# Fitting a nanobody to a basic, aromatic surface

How do you grip a surface that mixes positive charge with exposed aromatic rings? Lysine and arginine invite acidic partners, but water competes for those charges, while the rings call for close packing. That was the problem posed by the ribonuclease P protein component from Poribacteria bacterium. Every structure and binding outcome here came from computation, and nothing was measured.

The target sequence: MGSSGSSDFDSRDFNMAHKVHPDRLTQRWEFQRGYKKGKKYWNRHLVIYVFKQSLYSTRLGITVSKKIGNSVKRNRLKRLIRESFRLSQQQICQGYDIIAVGRSAAVGVKCQQIQASFLQLLQRAKVCRSK

The starting nanobody, numbered sequentially rather than by an antibody scheme: QVQLQESGGGLVQAGGSLRLSCAASGSSFSSRMMGWYRQAPGKEREFVAAIDDEGRTDYADSVKGRFTISRDNAKNTVYLQMNSLKPEDTAVYYCAVLDFLTFEPDYWGQGTQVTVSS

Computed backbone of the complex, before any changes:
């Protein structure tokens, strides 16, 4: 007996309780709002769109285009961006929706480089606490 | 539906300068992010510089301090000023319109050859 079973995130737990990651954007209209009304910041690895919603804790949406790699590469980049957000959460001001878009130059890049790129953009957007 | 035409390439001695131009037609230039890429023989096309609709820029490490991207929205033109040229800058240079959301190339120009002799 070894399998932790099929506690797959896209399974019954998601549908039954809607107990998804509350710090994630999930709805298309939330992404569209971020793209249209958010402020844009970018570097070689990432683009972020930052929208002040002031109603909830800060949430993250992630977009990685099929243009920049196969599903394995795209999913890895999504995980790196998500981890970068998680590691930065104590520094991030609340009340924002942040959409991070992976660029082709970020494919294959080490975790620390993505983390630094993400933090740089948060700092430019002035949504980091100083220190 | 954007058409891009590069110009300004040529032969130049190491240490010299060239200014590339890229004229855009067909769509609203002022709202577009633009980039320059280059491709040396036998190599993949690589990023050189980008400029967004608000004038913010980024550069490949190999060209920082030597190259400057700029734009003139009244002329629908983006420029690449290349100073202190080195033989390794020899390549076909391509102008590109970048996708609004992902900043990846959507449309390419035909390219202009830059050759830097020693």
């Amino acid at each position: 007996m070894g399998s932790s079973g099929s506690s797959d995130f896209d399974s019954r737990d998601f549908n039954m309780a809607h107990k998804v990651h509350p710090d994630r954007l999930t709805q298309r209209w939330e992404f569209q709002r971020g793209y249209k009304k958010g402020k844009k910041y970018w570097n070689r690895h990432l683009v972020i769109y930052v929208f002040k919603q002031s109603l909830y804790s800060t949430r993250l949406g992630i977009t990685v285009s099929k243009k920049i790699g196969n599903s394995v590469k795209r999913n890895r980049l999504k995980r790196l961006i998500r981890e970068s957000f998680r590691l930065s959460q104590q520094q991030i001001c609340q009340g924002y929706d942040i959409i991070a878009v992976g660029r082709s130059a970020a494919v294959g890049v080490k975790c620390q480089q993505i983390q630094a790129s993400f933090l740089q953009l948060l700092q430019r957007a002035k949504v980091c606490r100083s220190k | 539906q954007v058409q891009l035409q590069e110009s300004g390439g040529g032969l130049v001695q190491a240490g010299g300068s060239l200014r590339l131009s890229c004229a855009a037609s067909g769509s609203s230039f002022s709202s577009r992010m633009m980039g320059w890429y280059r491709q040396a023989p036998g190599k993949e096309r690589e990023f050189v510089a980008a400029i967004d609709d608000e004038g913010r820029t980024d550069y490949a490490d190999s060209v920082k301090g030597r190259f400057t991207i700029s734009r003139d929205n009244a002329k629908n033109t983006v420029y690449l000023q290349m100073n202190s040229l080195k033989p390794e800058d020899t390549a076909v240079y391509y102008c590109a319109v970048l996708d609004f959301l992902t900043f990846e190339p959507d449309y390419w120009g035909q390219g202009t050859q830059v050759t830097v002799s020693s």

The binder's CDR2 lay around the target's Trp42, while CDR3 stretched from the target's Tyr35 to Lys67. Each candidate was built on the best design so far, the baseline, and compared with it.

## CDR3 and the target's strands

The first candidate was D58W+L101F+T102L+F103Y. The binder's Asp58 had met the target's Trp42 and Arg44, Leu101 its Tyr35 and Tyr49, Thr102 its Val101, and Phe103 its Lys40, Trp42, Val47 and Arg103. With these swapped in, the binder ended up far weaker in the prediction. No reliable pose emerged; every side chain had grown, so crowding was plausible.

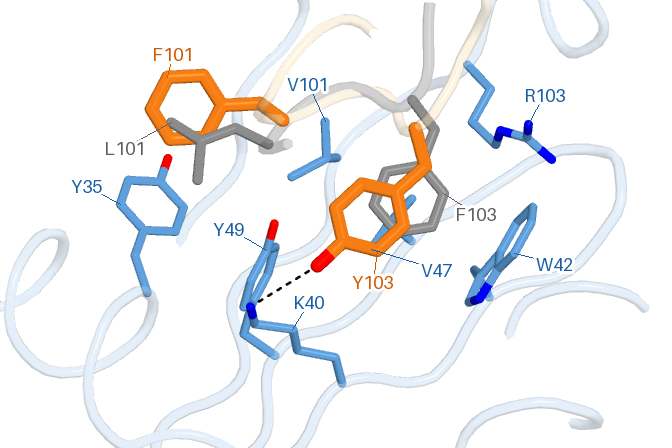
F103Y and L101F near the target's Tyr35, Trp42 and Arg103, with old side chains gray, new ones orange and target residues blue. Only one of the repeated predictions is pictured each time, with dashes for its possible hydrogen bonds; the text counts only contacts that most of the models share.

Next came T102I+P105A, where the threonine had rested on the target's Val101 and the proline had grazed its Lys67. Bearing these mutations, the binder was predicted to bind less strongly. Its placement became uncertain, perhaps through losing the hydroxyl or the proline's stiffness.

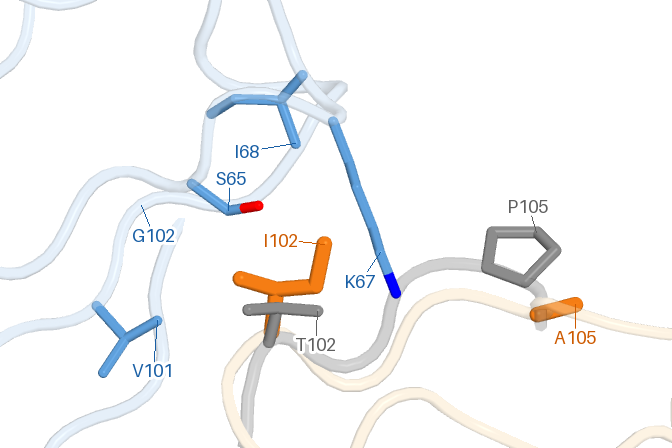
T102I and P105A beside the target's Lys67, Ile68 and Val101.

L101V+E104D shortened the leucine on the target's Tyr35 and a glutamate that touched its Ile68 and Arg103 and hydrogen-bonded to Ser104. This form was computed to perform on a par with the baseline, which stayed. The valine kept Tyr35 and added the target's Val101; the aspartate kept Ser104 and traded Ile68 for a salt bridge to Arg103. Gains and losses may have cancelled.

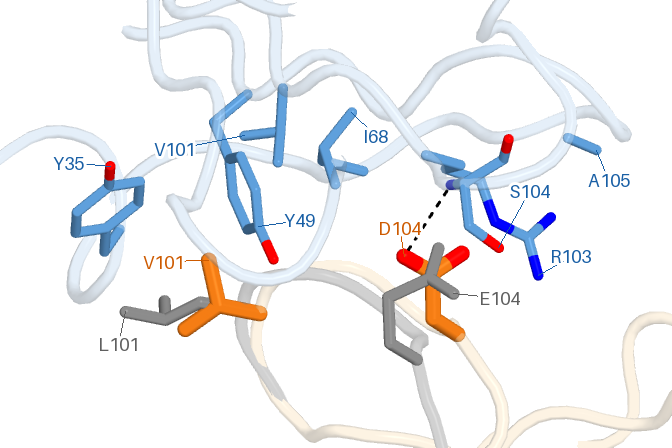
L101V and E104D with the target's Tyr35, Arg103 and Ser104.

## Around the target's Trp42 and Lys40

A50G+D52E altered CDR2 residues that both lay against the target's Trp42, the aspartate also hydrogen-bonding to it. The swap left a much weaker binder, by prediction. No dependable pose remained. Removing a methyl and lengthening the acid may have spoiled a close fit around the ring.

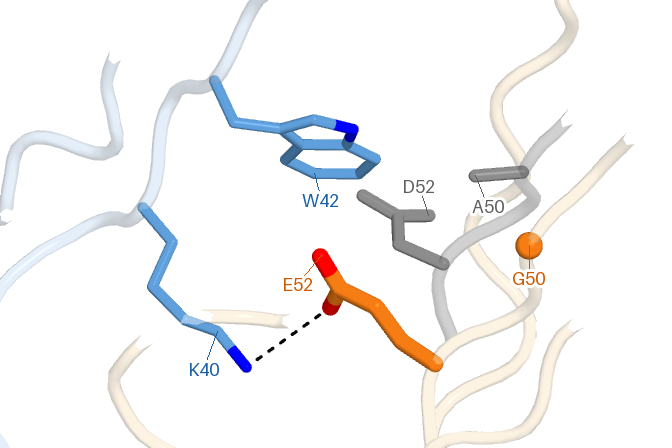
A50G and D52E near the target's Lys40 and Trp42.

L98A+T102P+F103N+E104D combined a leucine that brushed the target's Arg103 with the CDR3 stretch contacting its Val101, Trp42 and Ser104. So mutated, the binder was expected to bind far less strongly. It found no settled position. Aspartate at 104 had been tolerated before, so suspicion fell on the other mutations, including the lost ring.

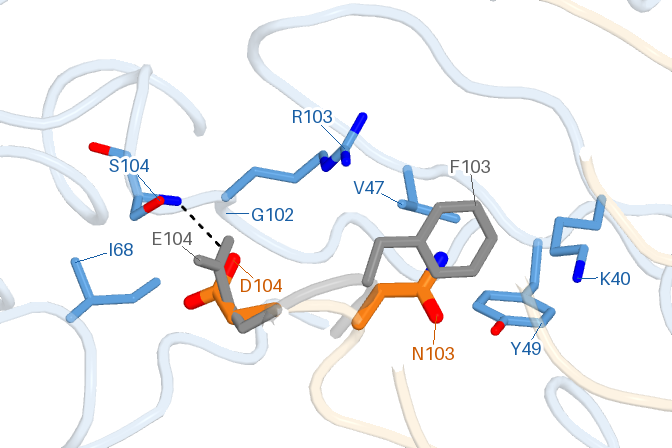
F103N and E104D among the target's Lys40, Val47, Arg103 and Ser104.

D53Y replaced a CDR2 aspartate that formed a salt bridge with the target's Lys40. This form performed worse than the baseline in the model, without a trustworthy pose. Lost charge pairing or added bulk could have been responsible.

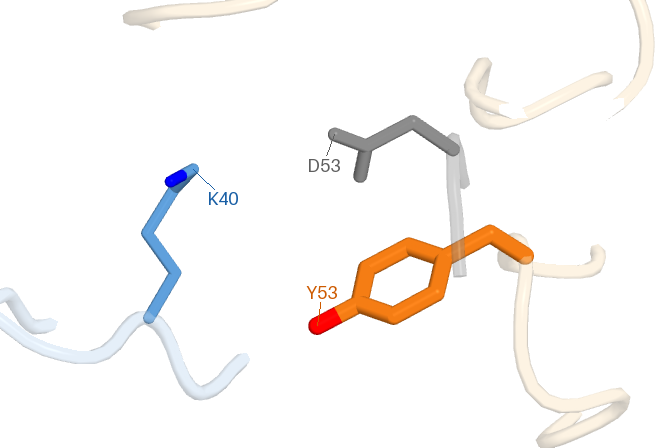
D53Y beside the target's Lys40.

In S31T+E54D+R56H+L101I, the first two positions had lacked steady contacts, Arg56 had hydrogen-bonded to the backbone of the target's Lys40, and Leu101 had lain on its Tyr35. These swaps gave a stronger predicted binder and a new baseline. Asp54 paired with Lys40, His56 packed on the target's Trp42, and Ile101 kept the leucine's contacts. Shedding an arginine may have suited this basic surface, though no mutation was tested alone.

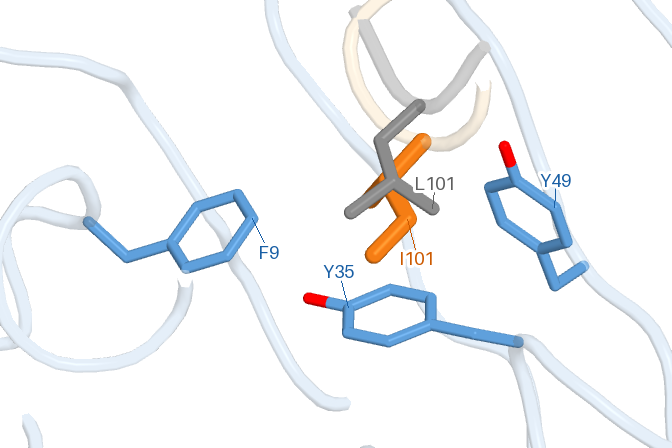
L101I with the target's Phe9, Tyr35 and Tyr49.

## The flanks of the site

I101F+T102S changed the binder residues resting on the target's Tyr35 and Val101, respectively. With this pair, the binder was modelled as binding far less strongly, and no clear pose formed. Both candidates with phenylalanine at 101 had now suffered, hinting at limited room, but both had also replaced Thr102.

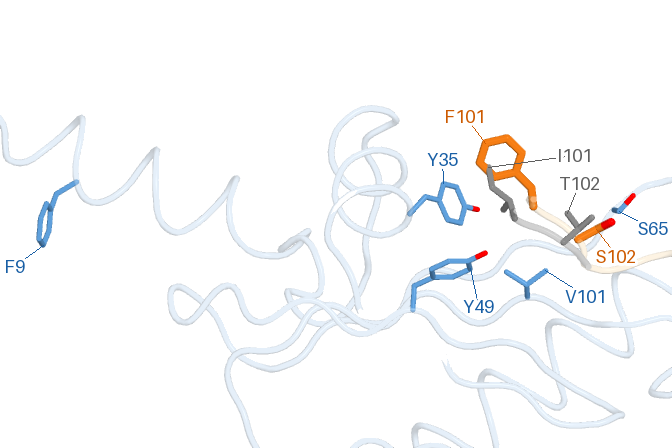
I101F and T102S near the target's Tyr35, Tyr49 and Val101.

A50F+D58V changed two neighbors of the target's Trp42, of which Asp58 also hydrogen-bonded to the backbone of its Arg44. Against the target, this form was predicted to perform far worse than the baseline. Its docking was unresolved. The ring may have been too large, and valine's side chain could not hydrogen-bond.

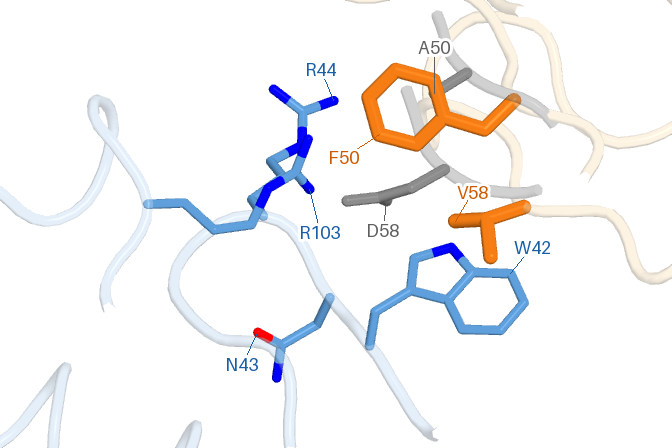
A50F and D58V around the target's Trp42, Asn43 and Arg44.

## The CDR1 side

S28N+D99N changed a CDR1 and a CDR3 residue, neither in steady touch with the target. The binder ended up stronger in the calculation and became the baseline. Neither asparagine made a lasting contact, so the interface offered no explanation.

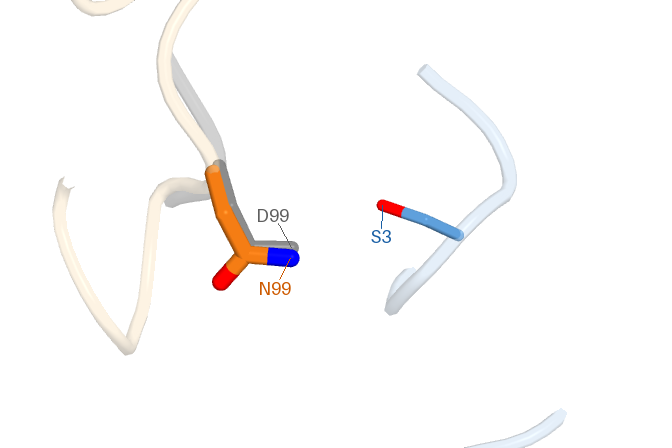
D99N with the target's Ser3.

M33P replaced a CDR1 methionine that by then only skimmed the target's Lys40. Bearing this mutation, the binder was predicted to bind far more strongly, and it was carried forward. Proline itself made no steady contact. Elsewhere, the binder's Ile101 packed on the target's Tyr49, while Phe103 regained its backbone hydrogen bond and Glu104 its packing, both with the target's Arg103. The binder's Asp52 and Asp54 lost salt bridges to Lys40, and His56 a hydrogen bond to Trp42. Proline may have stiffened CDR1 or made room for CDR3 to seat better.

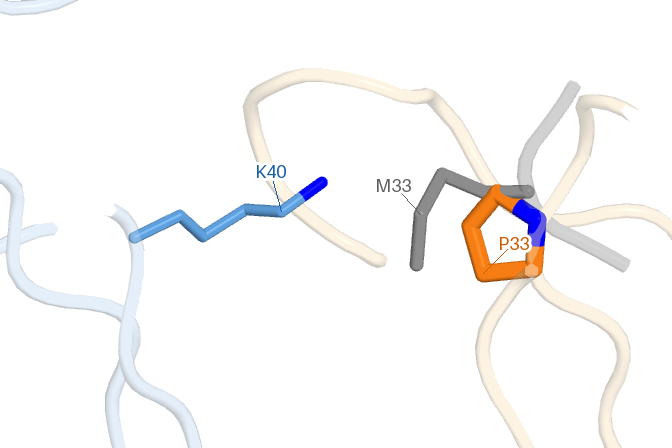
M33P near the target's Lys40.

## CDR2 and CDR3 across the central ring

I51E+D52Y changed an isoleucine that grazed the target's Trp42 and the aspartate hydrogen-bonded to it. This form's computed performance fell far below the baseline. Glu51 made no steady contact; Tyr52 packed on Trp42 but hydrogen-bonded to the target's Arg103 instead. The binder's Phe47, Ala50 and His56 lost contacts with Arg44, Trp42 and Arg124, respectively, suggesting that CDR2 had been displaced.

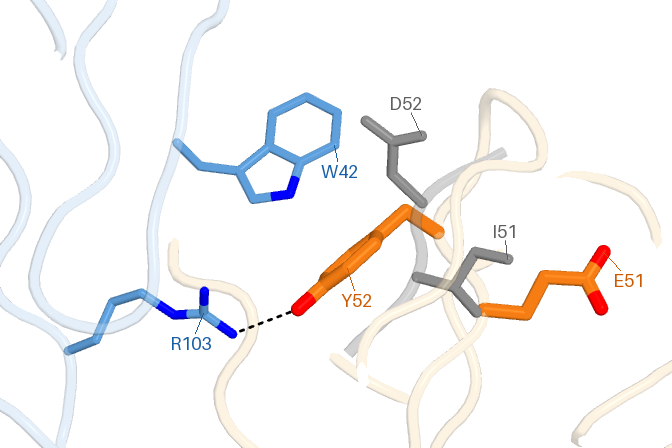
I51E and D52Y with the target's Trp42 and Arg103.

A50L+I51V+D52I+F103L changed residues that all bordered the target's Trp42. With them swapped in, the predicted binder was much weaker. Leu50, Ile52 and Leu103 still packed on the ring, but position 52 lost its hydrogen bond and Leu103 no longer packed on the target's Arg103. Despite new contacts elsewhere, the binder's Phe47 and His56 released Arg44 and Arg124. Hydrophobic contact alone seemed insufficient.

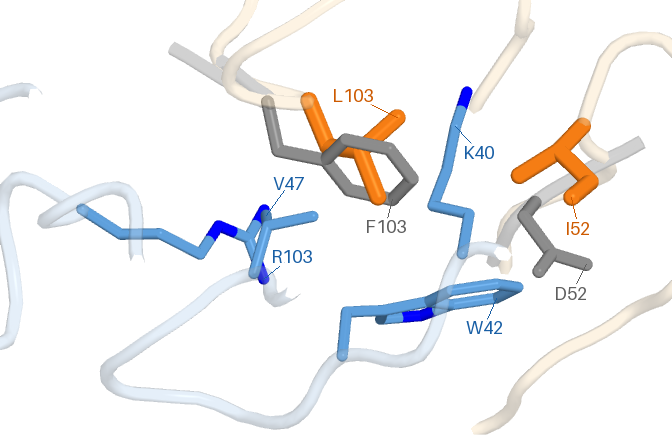
D52I and F103L among the target's Lys40, Trp42, Val47 and Arg103.

In Y59D+F100V, the tyrosine had lightly touched the target's Arg44, and the phenylalanine its Lys40 and Tyr49. So mutated, the binder was expected to bind more strongly, and it became the baseline. Asp59 remained peripheral, while Val100 restored a backbone hydrogen bond to Tyr49. A smaller side chain may have let the backbone approach, or the added negative charge may have helped.

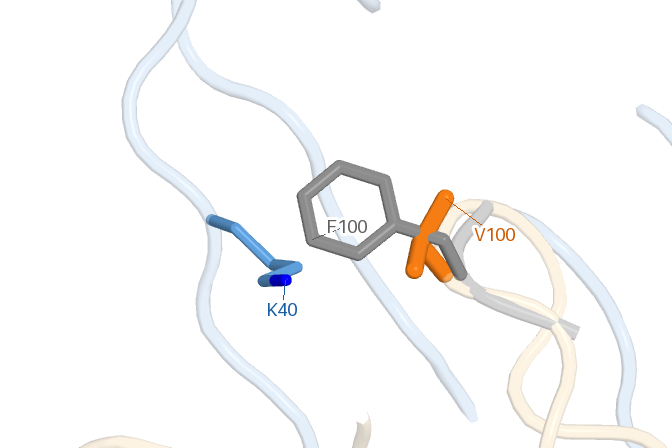
F100V beside the target's Lys40.

D52F+E104Q removed the acid bonded to the target's Trp42 and another that now formed a salt bridge with its Arg103. This form performed far worse than the baseline in the prediction, with no convincing pose. Losing either polar anchor could have explained it.

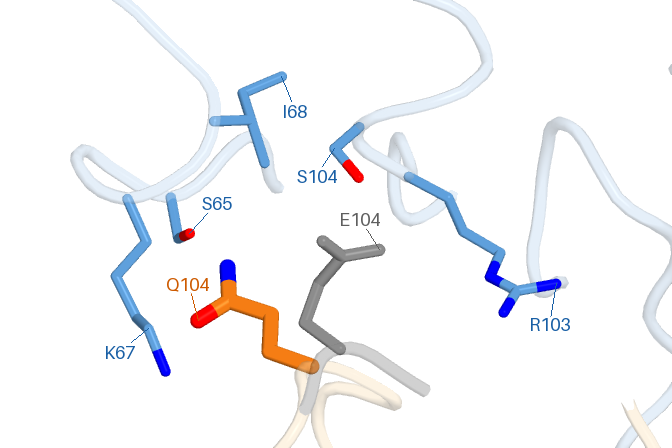
E104Q, laid onto the earlier design's pose, near the target's Ile68, Arg103 and Ser104.

F103G removed the ring nestled among the target's Lys40, Trp42, Val47 and Arg103. That swap alone left a far weaker predicted binder with no definite pose. Glycine presumably emptied the pocket and loosened the loop.

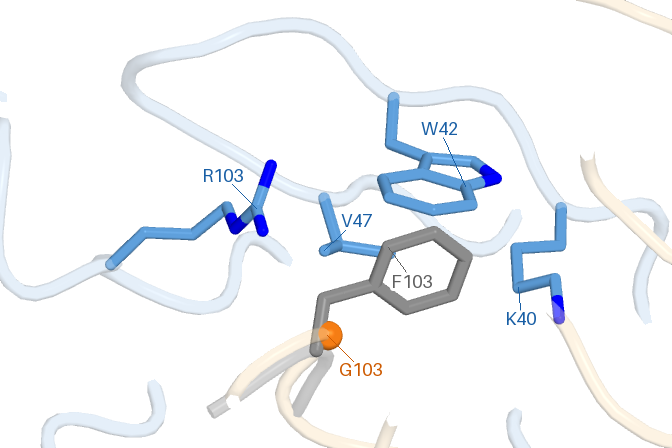
F103G with the target's Lys40, Trp42, Val47 and Arg103.

## What this target asked of a binder

The best design carried S28N+S31T+M33P+E54D+R56H+Y59D+D99N+F100V+L101I. It had a confidently modelled interface and was predicted to bind far more strongly than the start.

Its sequence: QVQLQESGGGLVQAGGSLRLSCAASGSNFSTRPMGWYRQAPGKEREFVAAIDDDGHTDDADSVKGRFTISRDNAKNTVYLQMNSLKPEDTAVYYCAVLNVITFEPDYWGQGTQVTVSS

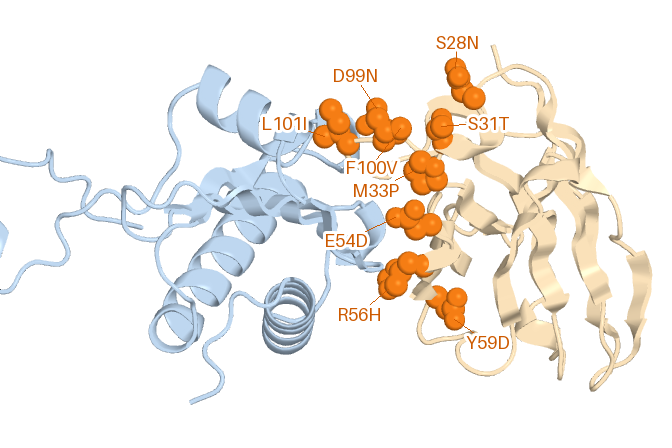
The final complex, target pale blue and binder pale orange, with side chains that differ from the start as orange spheres.

In CDR3, the predictions favored phenylalanine at 103, between the target's Trp42 and Arg103, and an acid at 104, facing its Arg103 and Ser104. They favored a branched aliphatic residue at 101 against the target's Tyr35, threonine at 102, and backbone hydrogen bonds from 100 and 101 to its Tyr49.

Around the target's Trp42, they favored the binder's small Ala50, short acidic Asp52 and Asp58, and His56, which also reached the target's Arg124. The binder's Asp58 and framework Asp61 paired with the target's Arg44, and proline was preferred at binder position 33.

The predictions disfavored bulky replacements at binder positions 50, 52, 53, 58 and 101, and any substitution tried at 102 or 103. Most of these came in combinations, so only the penalties for D53Y and F103G could be assigned to a single mutation.